Researcher: The target is the inhibitor of vertebrate lysozyme from Burkholderia: MSLKISLLAVAVLSIGGQVGQFAWADEAAKADPQSFSAIASNHDAAAAFAAMKKGHRLPDWVARGGTESPANTVSFGGHDVYVMSACKPHDCGAQRIAVMYDPQAKRMVGVLSVVDPKHDVEKLTWLNIGGDNESIDGRTILYAALTGSLENHPGAFSYK

The starting design is a 64-residue minibinder: MSDEGREKAKAKMAEILVNPEVLPTDEEARLTVQMLQEPEPVLYENLKEVRAMAIEAQAEMKRQ

This is the structural model for those sequences.
Amino acid sequence: MSLKISLLAVAVLSIGGQVGQFAWADEAAKADPQSFSAIASNHDAAAAFAAMKKGHRLPDWVARGGTESPANTVSFGGHDVYVMSACKPHDCGAQRIAVMYDPQAKRMVGVLSVVDPKHDVEKLTWLNIGGDNESIDGRTILYAALTGSLENHPGAFSYK
Amino acid sequence: MSDEGREKAKAKMAEILVNPEVLPTDEEARLTVQMLQEPEPVLYENLKEVRAMAIEAQAEMKRQ
Repeated sequence: MSLKISLLAVAVLSIGGQVGQFAWADEAAKADPQSFSAIASNHDAAAAFAAMKKGHRLPDWVARGGTESPANTVSFGGHDVYVMSACKPHDCGAQRIAVMYDPQAKRMVGVLSVVDPKHDVEKLTWLNIGGDNESIDGRTILYAALTGSLENHPGAFSYK
Repeated sequence: MSDEGREKAKAKMAEILVNPEVLPTDEEARLTVQMLQEPEPVLYENLKEVRAMAIEAQAEMKRQ
């Protein structure tokens, strides 16, 4: 009884709109993210981002979707991964984030850079990326994304 | 930026690429900010060298 009432209420409220919206949302959710803000629209990428940030407090602007760069594709670990970056609106020199999403493993790694304006020193927070051999390449890709070198030299940071 | 400062910044960044728990001193962290403001051709070459230094440092650690 309650399941049918719930289904009927949903169907009655938005049958035509939900069917079209549902199909569009499914297709968008399957597309690999091509920007930092598109992560929230991809179910697997959003889950990977949530897992990546566990145990860390990211600045509030990250959730609001700062100023973004176009995504870059790099070869890492024998296949393509997607690198996305964003910076704090009106303060891009001070706070930046870069993430690298592996759509096969459904895993995200990242780095947050915060420059203390009083002392002009950079503090890096590495997100979900450890210190094994393959991690040097991953951290290099992430740092190149932070600096703009990946965008300017997109073929130079594919390893293997 | 001086050549000596650039080399110090590259060396510290290479240490961080090997072990992300490494904390630079304030002076080292200030030098990395300066290195990041270098013109793009120089910055790109610095990043390539930093990676090479990190790989070599990790290989040396494994030999011990």

How does it sit?

Modeller: All structures and outcomes here are computed, not measured, and real binding may differ. Residues numbered above 100 are the target's; the others I name are the binder's.

The binder's first helix and following loop lie against Trp126, Arg139 and Tyr143. Its second helix covers Val121 and sets Leu36 against Tyr143 and Thr147. Along the third, Leu47 meets Tyr143, Arg51 forms a salt bridge with Asp137, and Gln58 hydrogen-bonds to Asn133.

Researcher: Is association disrupted by tyrosine in place of Val18, aspartate in place of Pro20, asparagine in place of Leu36 and valine in place of Ile55?

Modeller: No, predicted association improves, and this mutant becomes the reference for further replacements. Val18 offered a backbone hydrogen bond to Arg139; Tyr18 lies against Ile136 and Arg139 and hydrogen-bonds to Thr140. Asp20 trades proline's packing for a salt bridge with Arg139 and a hydrogen bond to Gly131's backbone. Asn36 exchanges leucine's packing for a hydrogen bond to Tyr143, while position 55 still grazes Ile136. No single replacement can take the credit.

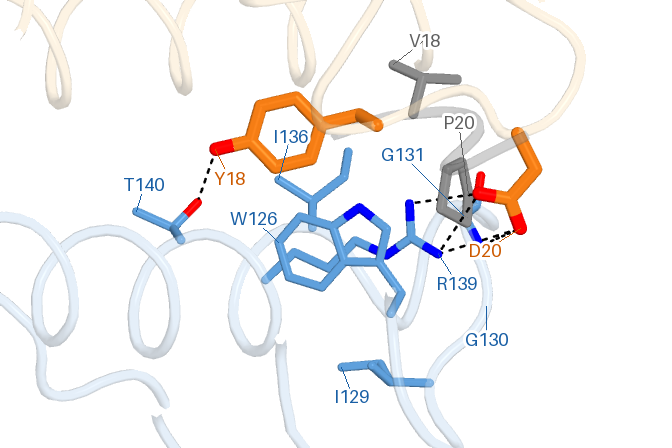
Aspartate in place of Pro20 and tyrosine in place of Val18 near target Arg139 and Thr140, with old side chains gray, new ones orange and target residues blue. Here and below, any dashes link polar atoms that lie close in one sampled model; the text follows the consensus of the predictions, so the two can differ.

Researcher: How does a mutant with aspartate in place of Leu17, histidine in place of Asp20, valine in place of Asn36 and tryptophan in place of Lys62 stack up against the reference?

Modeller: Far behind in predicted binding, with no reliable placement on the target. Leu17 and Asn36 both contacted Tyr143, and Asp20 paired with Arg139. Putting a charge where leucine met an aromatic ring may be costly.

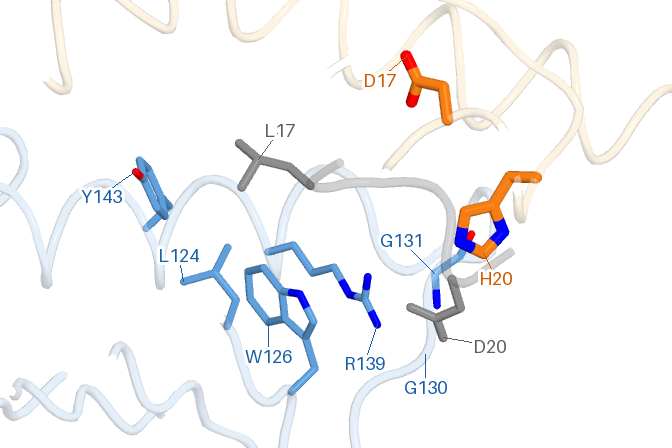
Histidine in place of Asp20 and aspartate in place of Leu17, overlaid on the reference pose near target Arg139 and Tyr143.

Researcher: Is binding worse or better with lysine in place of Asp26 and glutamate in place of Arg51?

Modeller: Much worse, as modelled. Position 26 moves from Val121 to Asp120, gaining a backbone hydrogen bond. Glu51 puts a negative charge beside Asp137, where arginine made a salt bridge, so repulsion is a likely contributor.

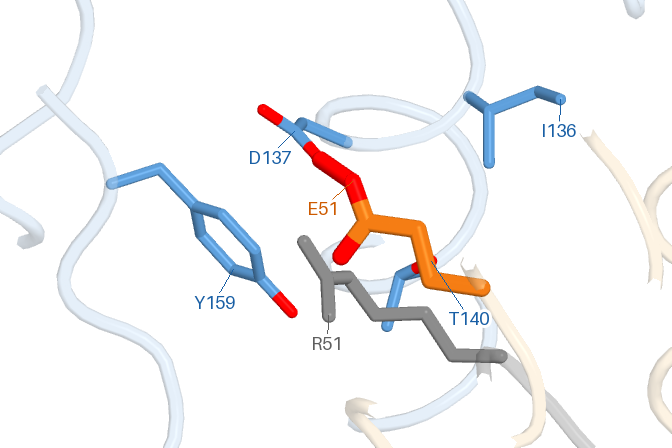
Glutamate in place of Arg51, near target Asp137 and Tyr159.

Researcher: Do asparagine in place of Thr32 and leucine in place of Arg51 disrupt association?

Modeller: Yes, severe disruption is predicted, and the binder's position becomes uncertain. Thr32 hydrogen-bonded to Glu122, and leucine cannot reproduce arginine's pairing with Asp137. Either change could matter.

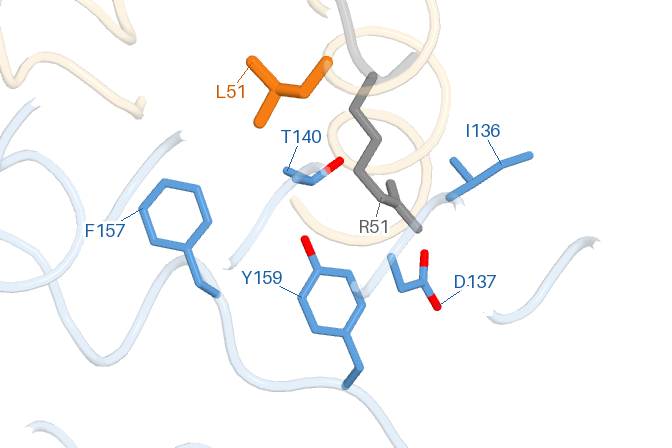
Leucine in place of Arg51, near target Asp137 and Thr140.

Researcher: How does the mutant with tryptophan in place of Tyr18 and glutamate in place of Arg30 compare?

Modeller: Roughly level in computed binding, so the reference stays. Trp18 keeps the Ile136 contact but loses the hydrogen bond to Thr140, and Glu30 loses arginine's bond to the His119 backbone. New packing by Ile16 on Trp126 and Leu17 on Arg139 may compensate.

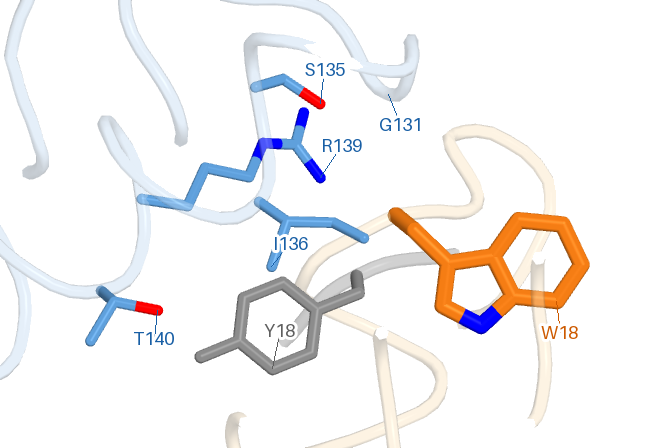
Tryptophan in place of Tyr18, near target Ile136 and Thr140.

Researcher: Is binding worse or better with tryptophan in place of Asp26, asparagine in place of Ala29, tryptophan in place of Leu47 and threonine in place of Lys62?

Modeller: It is expected to be far worse. Trp47 keeps leucine's contacts with Thr140, Tyr143, Ala144 and Phe157 and adds Ser149, while Trp26 engages Asp120. Positions 29 and 62 make little or no contact. However, the binder shifts, and Tyr18 and Asp20 lose their hydrogen bonds to Thr140 and Gly131. The bulky rings may fit only by displacing other parts of the interface.

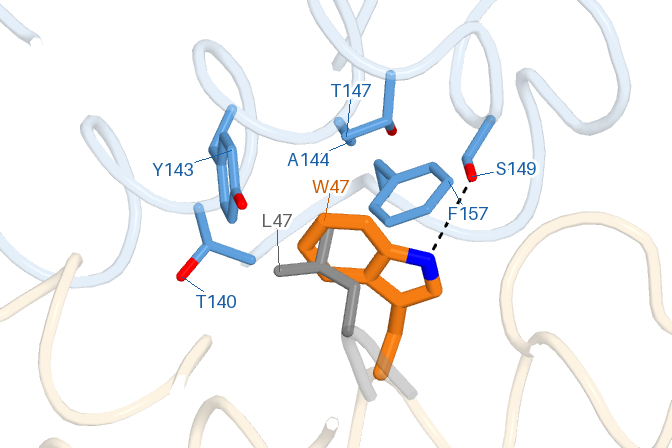
Tryptophan in place of Leu47, near target Tyr143, Ser149 and Phe157.

Researcher: Is association disrupted by phenylalanine in place of Leu43, leucine in place of Tyr44, alanine in place of Val55 and methionine in place of Gln58?

Modeller: Yes, heavily in the prediction, which yields no dependable arrangement. Leu43 and Val55 only brushed the target, whereas Tyr44 rested on His153, Ala156 and Phe157, and Gln58 hydrogen-bonded to Asn133. Methionine lacks glutamine's amide, one possible cause among several.

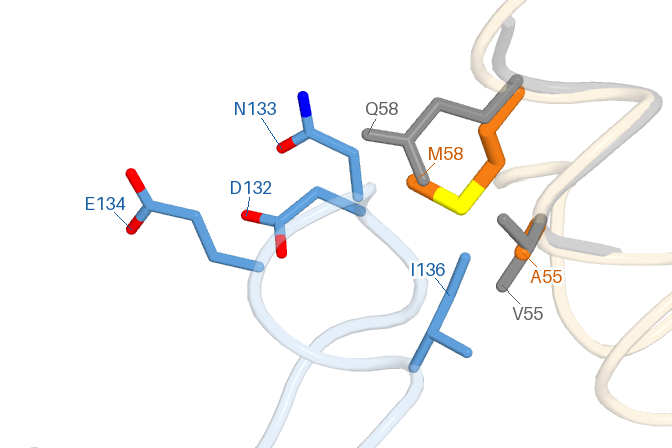
Methionine in place of Gln58 and alanine in place of Val55, overlaid on the reference pose near target Asn133 and Ile136.

Researcher: Where does a mutant with glycine in place of Ala29 and leucine in place of Arg51 stand?

Modeller: Far behind the reference in predicted binding, with no clear docking position. Ala29 hardly met the target, though glycine could loosen its helix. Losing the salt bridge to Asp137 is again a plausible cause.

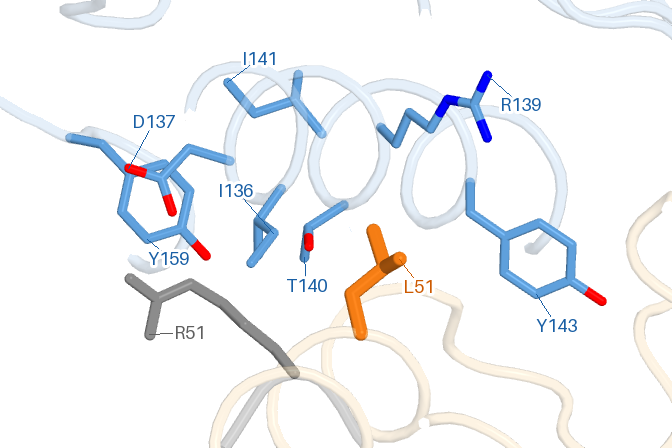
Leucine in place of Arg51, overlaid on the reference pose near target Asp137 and Tyr159.

Researcher: Is binding worse or better with arginine in place of Asn36 and tyrosine in place of Leu47?

Modeller: Much worse by prediction, and the new contacts are too uncertain to describe. Both original residues touched Tyr143, so larger side chains might crowd that patch.

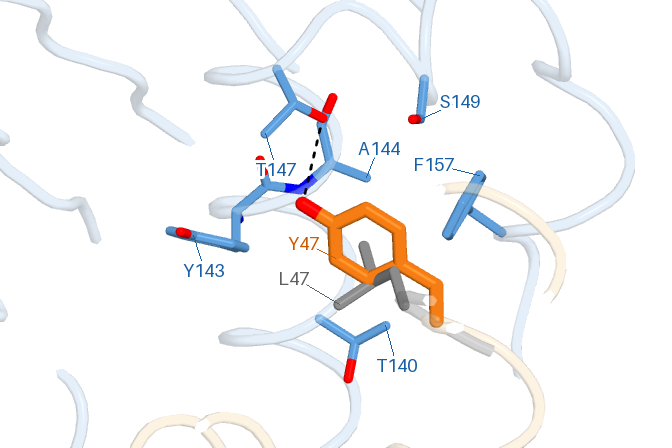
Tyrosine in place of Leu47, near target Tyr143, Ala144 and Phe157.

Researcher: Do phenylalanine in place of Tyr18 and asparagine in place of Glu40 disrupt association?

Modeller: Yes, modelled association suffers greatly, leaving no trustworthy pose. Phenylalanine cannot make tyrosine's hydrogen bond to Thr140, but the Trp18 mutant lost that too and stayed level. Suspicion therefore leans toward the shorter, neutral Asn40, which may not reach glutamate's partners, Ser149 and His153, in this arrangement.

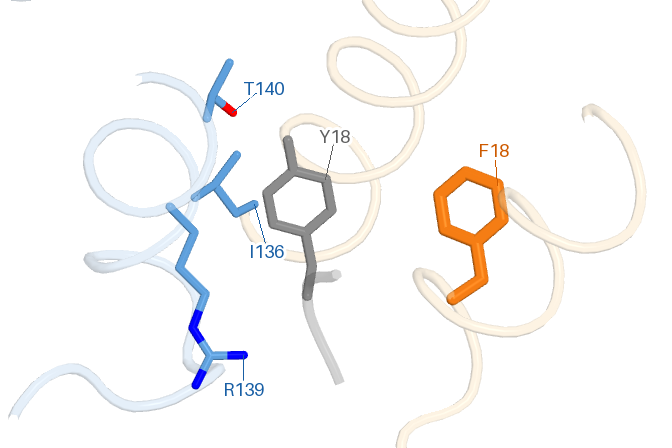
Phenylalanine in place of Tyr18, overlaid on the reference pose near target Ile136 and Thr140.

Researcher: How do leucine in place of Val33 and methionine in place of Leu47 stack up?

Modeller: About level in predicted binding, and neither is kept. Leu33 holds Val115 and Asp120 but releases Val121 and Glu122. Met47 holds Tyr143 and Phe157 but releases Thr140 and Ala144, while Leu43 gains Thr147. Staying hydrophobic at a similar size seems sufficient here.

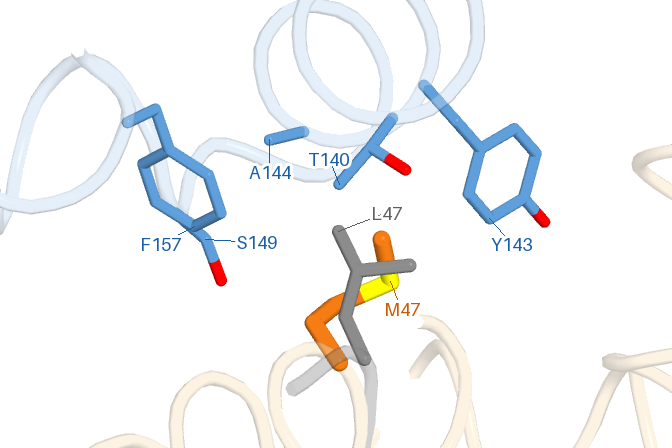
Methionine in place of Leu47, near target Tyr143 and Phe157.

Researcher: Is binding worse or better with tyrosine in place of Thr32 and glutamine in place of each of Asp20, Arg51 and Lys62?

Modeller: Far worse, as computed, without a credible binding position. Neutral glutamine cannot form the former salt bridges to Arg139 and Asp137, and tyrosine adds bulk where threonine met Glu122. This fits a need for Arg51 without isolating it.

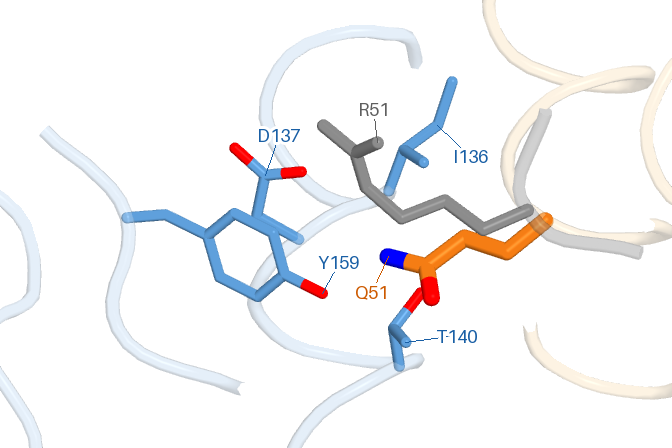
Glutamine in place of Arg51, overlaid on the reference pose near target Asp137.

Researcher: Is association disrupted by methionine in place of Leu17, phenylalanine in place of Asp20, asparagine in place of Arg30 and glutamate in place of Val33?

Modeller: Yes, a large loss is predicted, and the binder cannot be placed with confidence. Leu17 and Asp20 engaged Arg139, and Arg30 met His119 and Asp120. Val33 sat against Asp120 and Glu122, so glutamate there may be repelled.

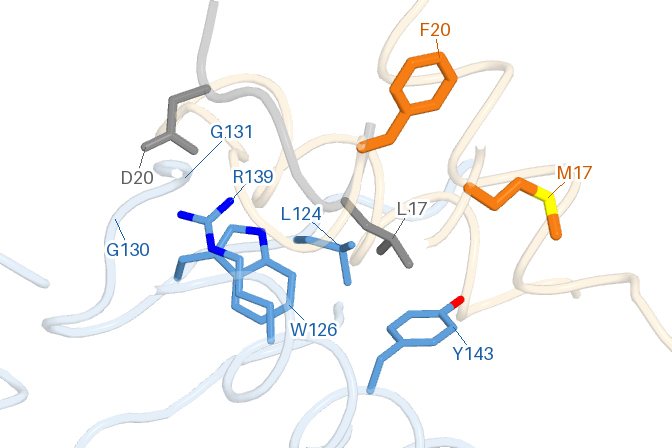
Phenylalanine in place of Asp20 and methionine in place of Leu17, overlaid on the reference pose near target Trp126 and Arg139.

Researcher: How does the mutant with valine in place of Tyr18 and proline in place of Asp20 compare?

Modeller: Ahead in predicted binding, so it becomes the reference, differing from the start only by Asn36 and Val55. The Thr140 hydrogen bond and Arg139 salt bridge go. Instead, Val18's backbone bonds to Arg139, Pro20 rests on Trp126 and Arg139, and Ile16 and Leu17 regain their starting packing. This patch may prefer close nonpolar contact, and the first mutant's gain probably came from positions 36 and 55, singly or together.

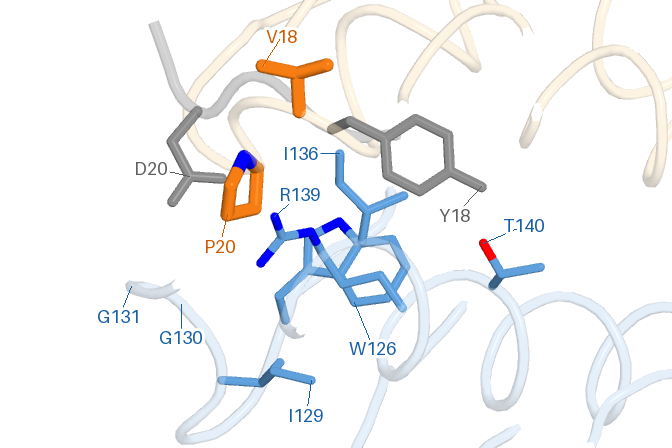
Proline in place of Asp20 and valine in place of Tyr18, near target Trp126 and Arg139.

Researcher: Is binding worse or better with valine in place of Pro24, leucine in place of Asn36, leucine in place of Tyr44 and isoleucine in place of Val55?

Modeller: Better, as modelled, and this becomes the reference. The pose shifts. Pro24 had no stable contact, but Val24 makes a backbone-to-backbone hydrogen bond with Glu122 and leans on Leu124. Valine suits strands and has the backbone NH that proline lacks, which may help it pair with the target's strand.

Leu36 still covers Tyr143 and Thr147, trading asparagine's hydrogen bond to Tyr143 for a backbone bond to Ser149. Leu44 keeps only Ala156 of tyrosine's partners, and Ile55 settles against Asn133 and Ile136, where valine scarcely reached.

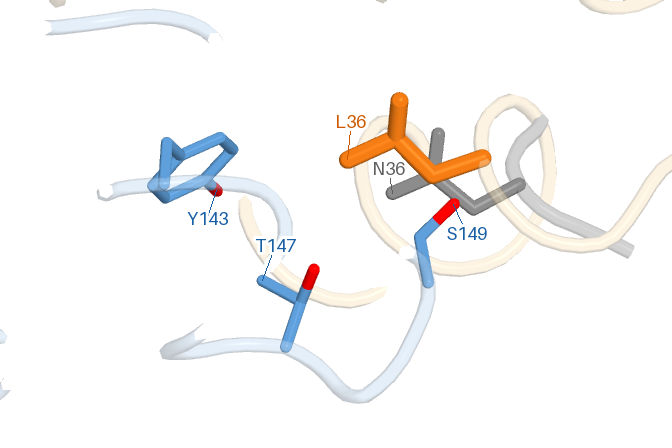
Leucine in place of Asn36 near target Tyr143, Thr147 and Ser149, with the earlier binder overlaid on the new pose.

Researcher: Do leucine in place of Thr32, histidine in place of Leu36, valine in place of Glu40 and arginine in place of Leu47 disrupt association?

Modeller: No, predicted association is about the same, and the reference stays. Leu32 and Val40 give up hydrogen bonds to Tyr143 and His153, respectively, but still touch them. His36 adds Ala144, Phe157 and a hydrogen bond to Thr147. Arg47 leaves Phe157 for Thr140 and Tyr159 and bonds to the backbone of Ala156 and Ser158. Gains and losses appear to cancel.

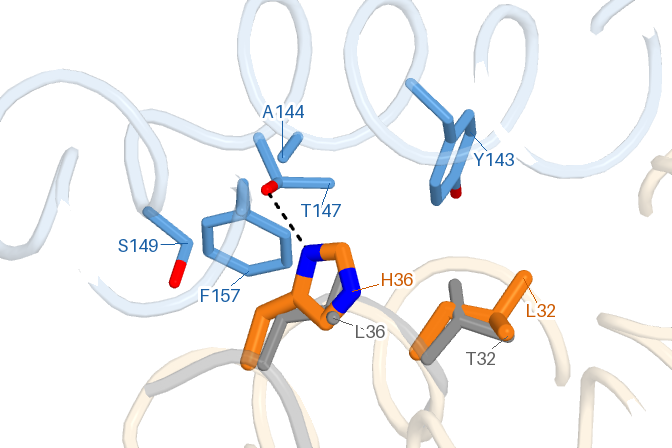
Histidine in place of Leu36 and leucine in place of Thr32, near target Tyr143 and Thr147.

Researcher: How do methionine in place of Leu47 and phenylalanine in place of Ile55 measure up?

Modeller: Roughly level in expected binding, so neither is carried forward. Met47 loosens leucine's contact with Phe157, while Phe55 covers Asn133 and Ile136 as isoleucine did. The larger ring finds no new partner.

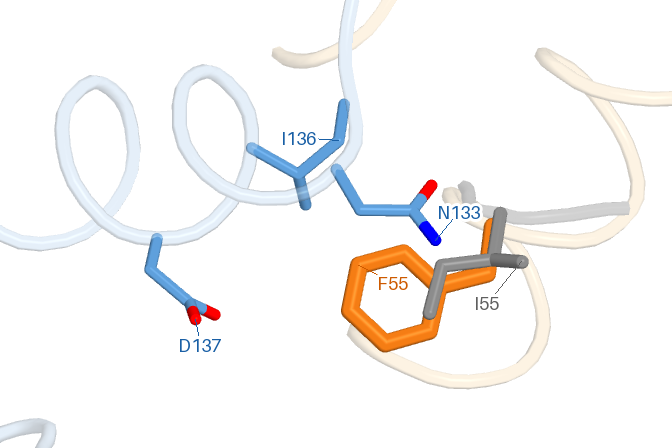
Phenylalanine in place of Ile55, near target Asn133 and Ile136.

Researcher: Which design ranks best overall?

Modeller: The reference carrying Val24: MSDEGREKAKAKMAEILVNPEVLVTDEEARLTVQMLQEPEPVLLENLKEVRAMAIEAQAEMKRQ

Its predicted binding is far better than the start's, with a confidently modelled interface. It differs only by valine in place of Pro24 and leucine in place of Tyr44. The strand pairing suggests Val24 matters more, but neither replacement appears alone.

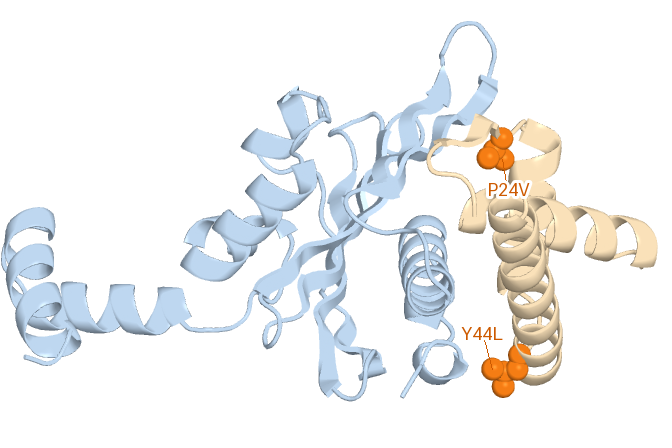
The whole complex, with the target pale blue, the binder pale orange and the side chains that differ from the start as orange spheres.

Researcher: What does this target want from a binder?

Modeller: The predictions favor a binder strand at positions 21 to 24 running along target Glu122 to Trp126, with a strand-forming residue such as valine at 24 and Glu21 pairing with Lys123. Just before it, they prefer Val18 with Pro20 over tyrosine with aspartate. They favor nonpolar Met13, Ile16 and Leu36 around Tyr143, leucines at 43, 44 and 47 over Ala156 and Phe157, and a hydrophobic residue at 55 against Ile136. The likely polar anchors are Arg51 on Asp137 and Gln58 on Asn133.

Every mutant lacking Arg51 is predicted to bind far worse, although each carries other replacements. On thinner evidence, drawn from combined replacements before the strand-paired pose, the predictions also discourage acidic residues at 17 or 33 and large aromatic rings at 47.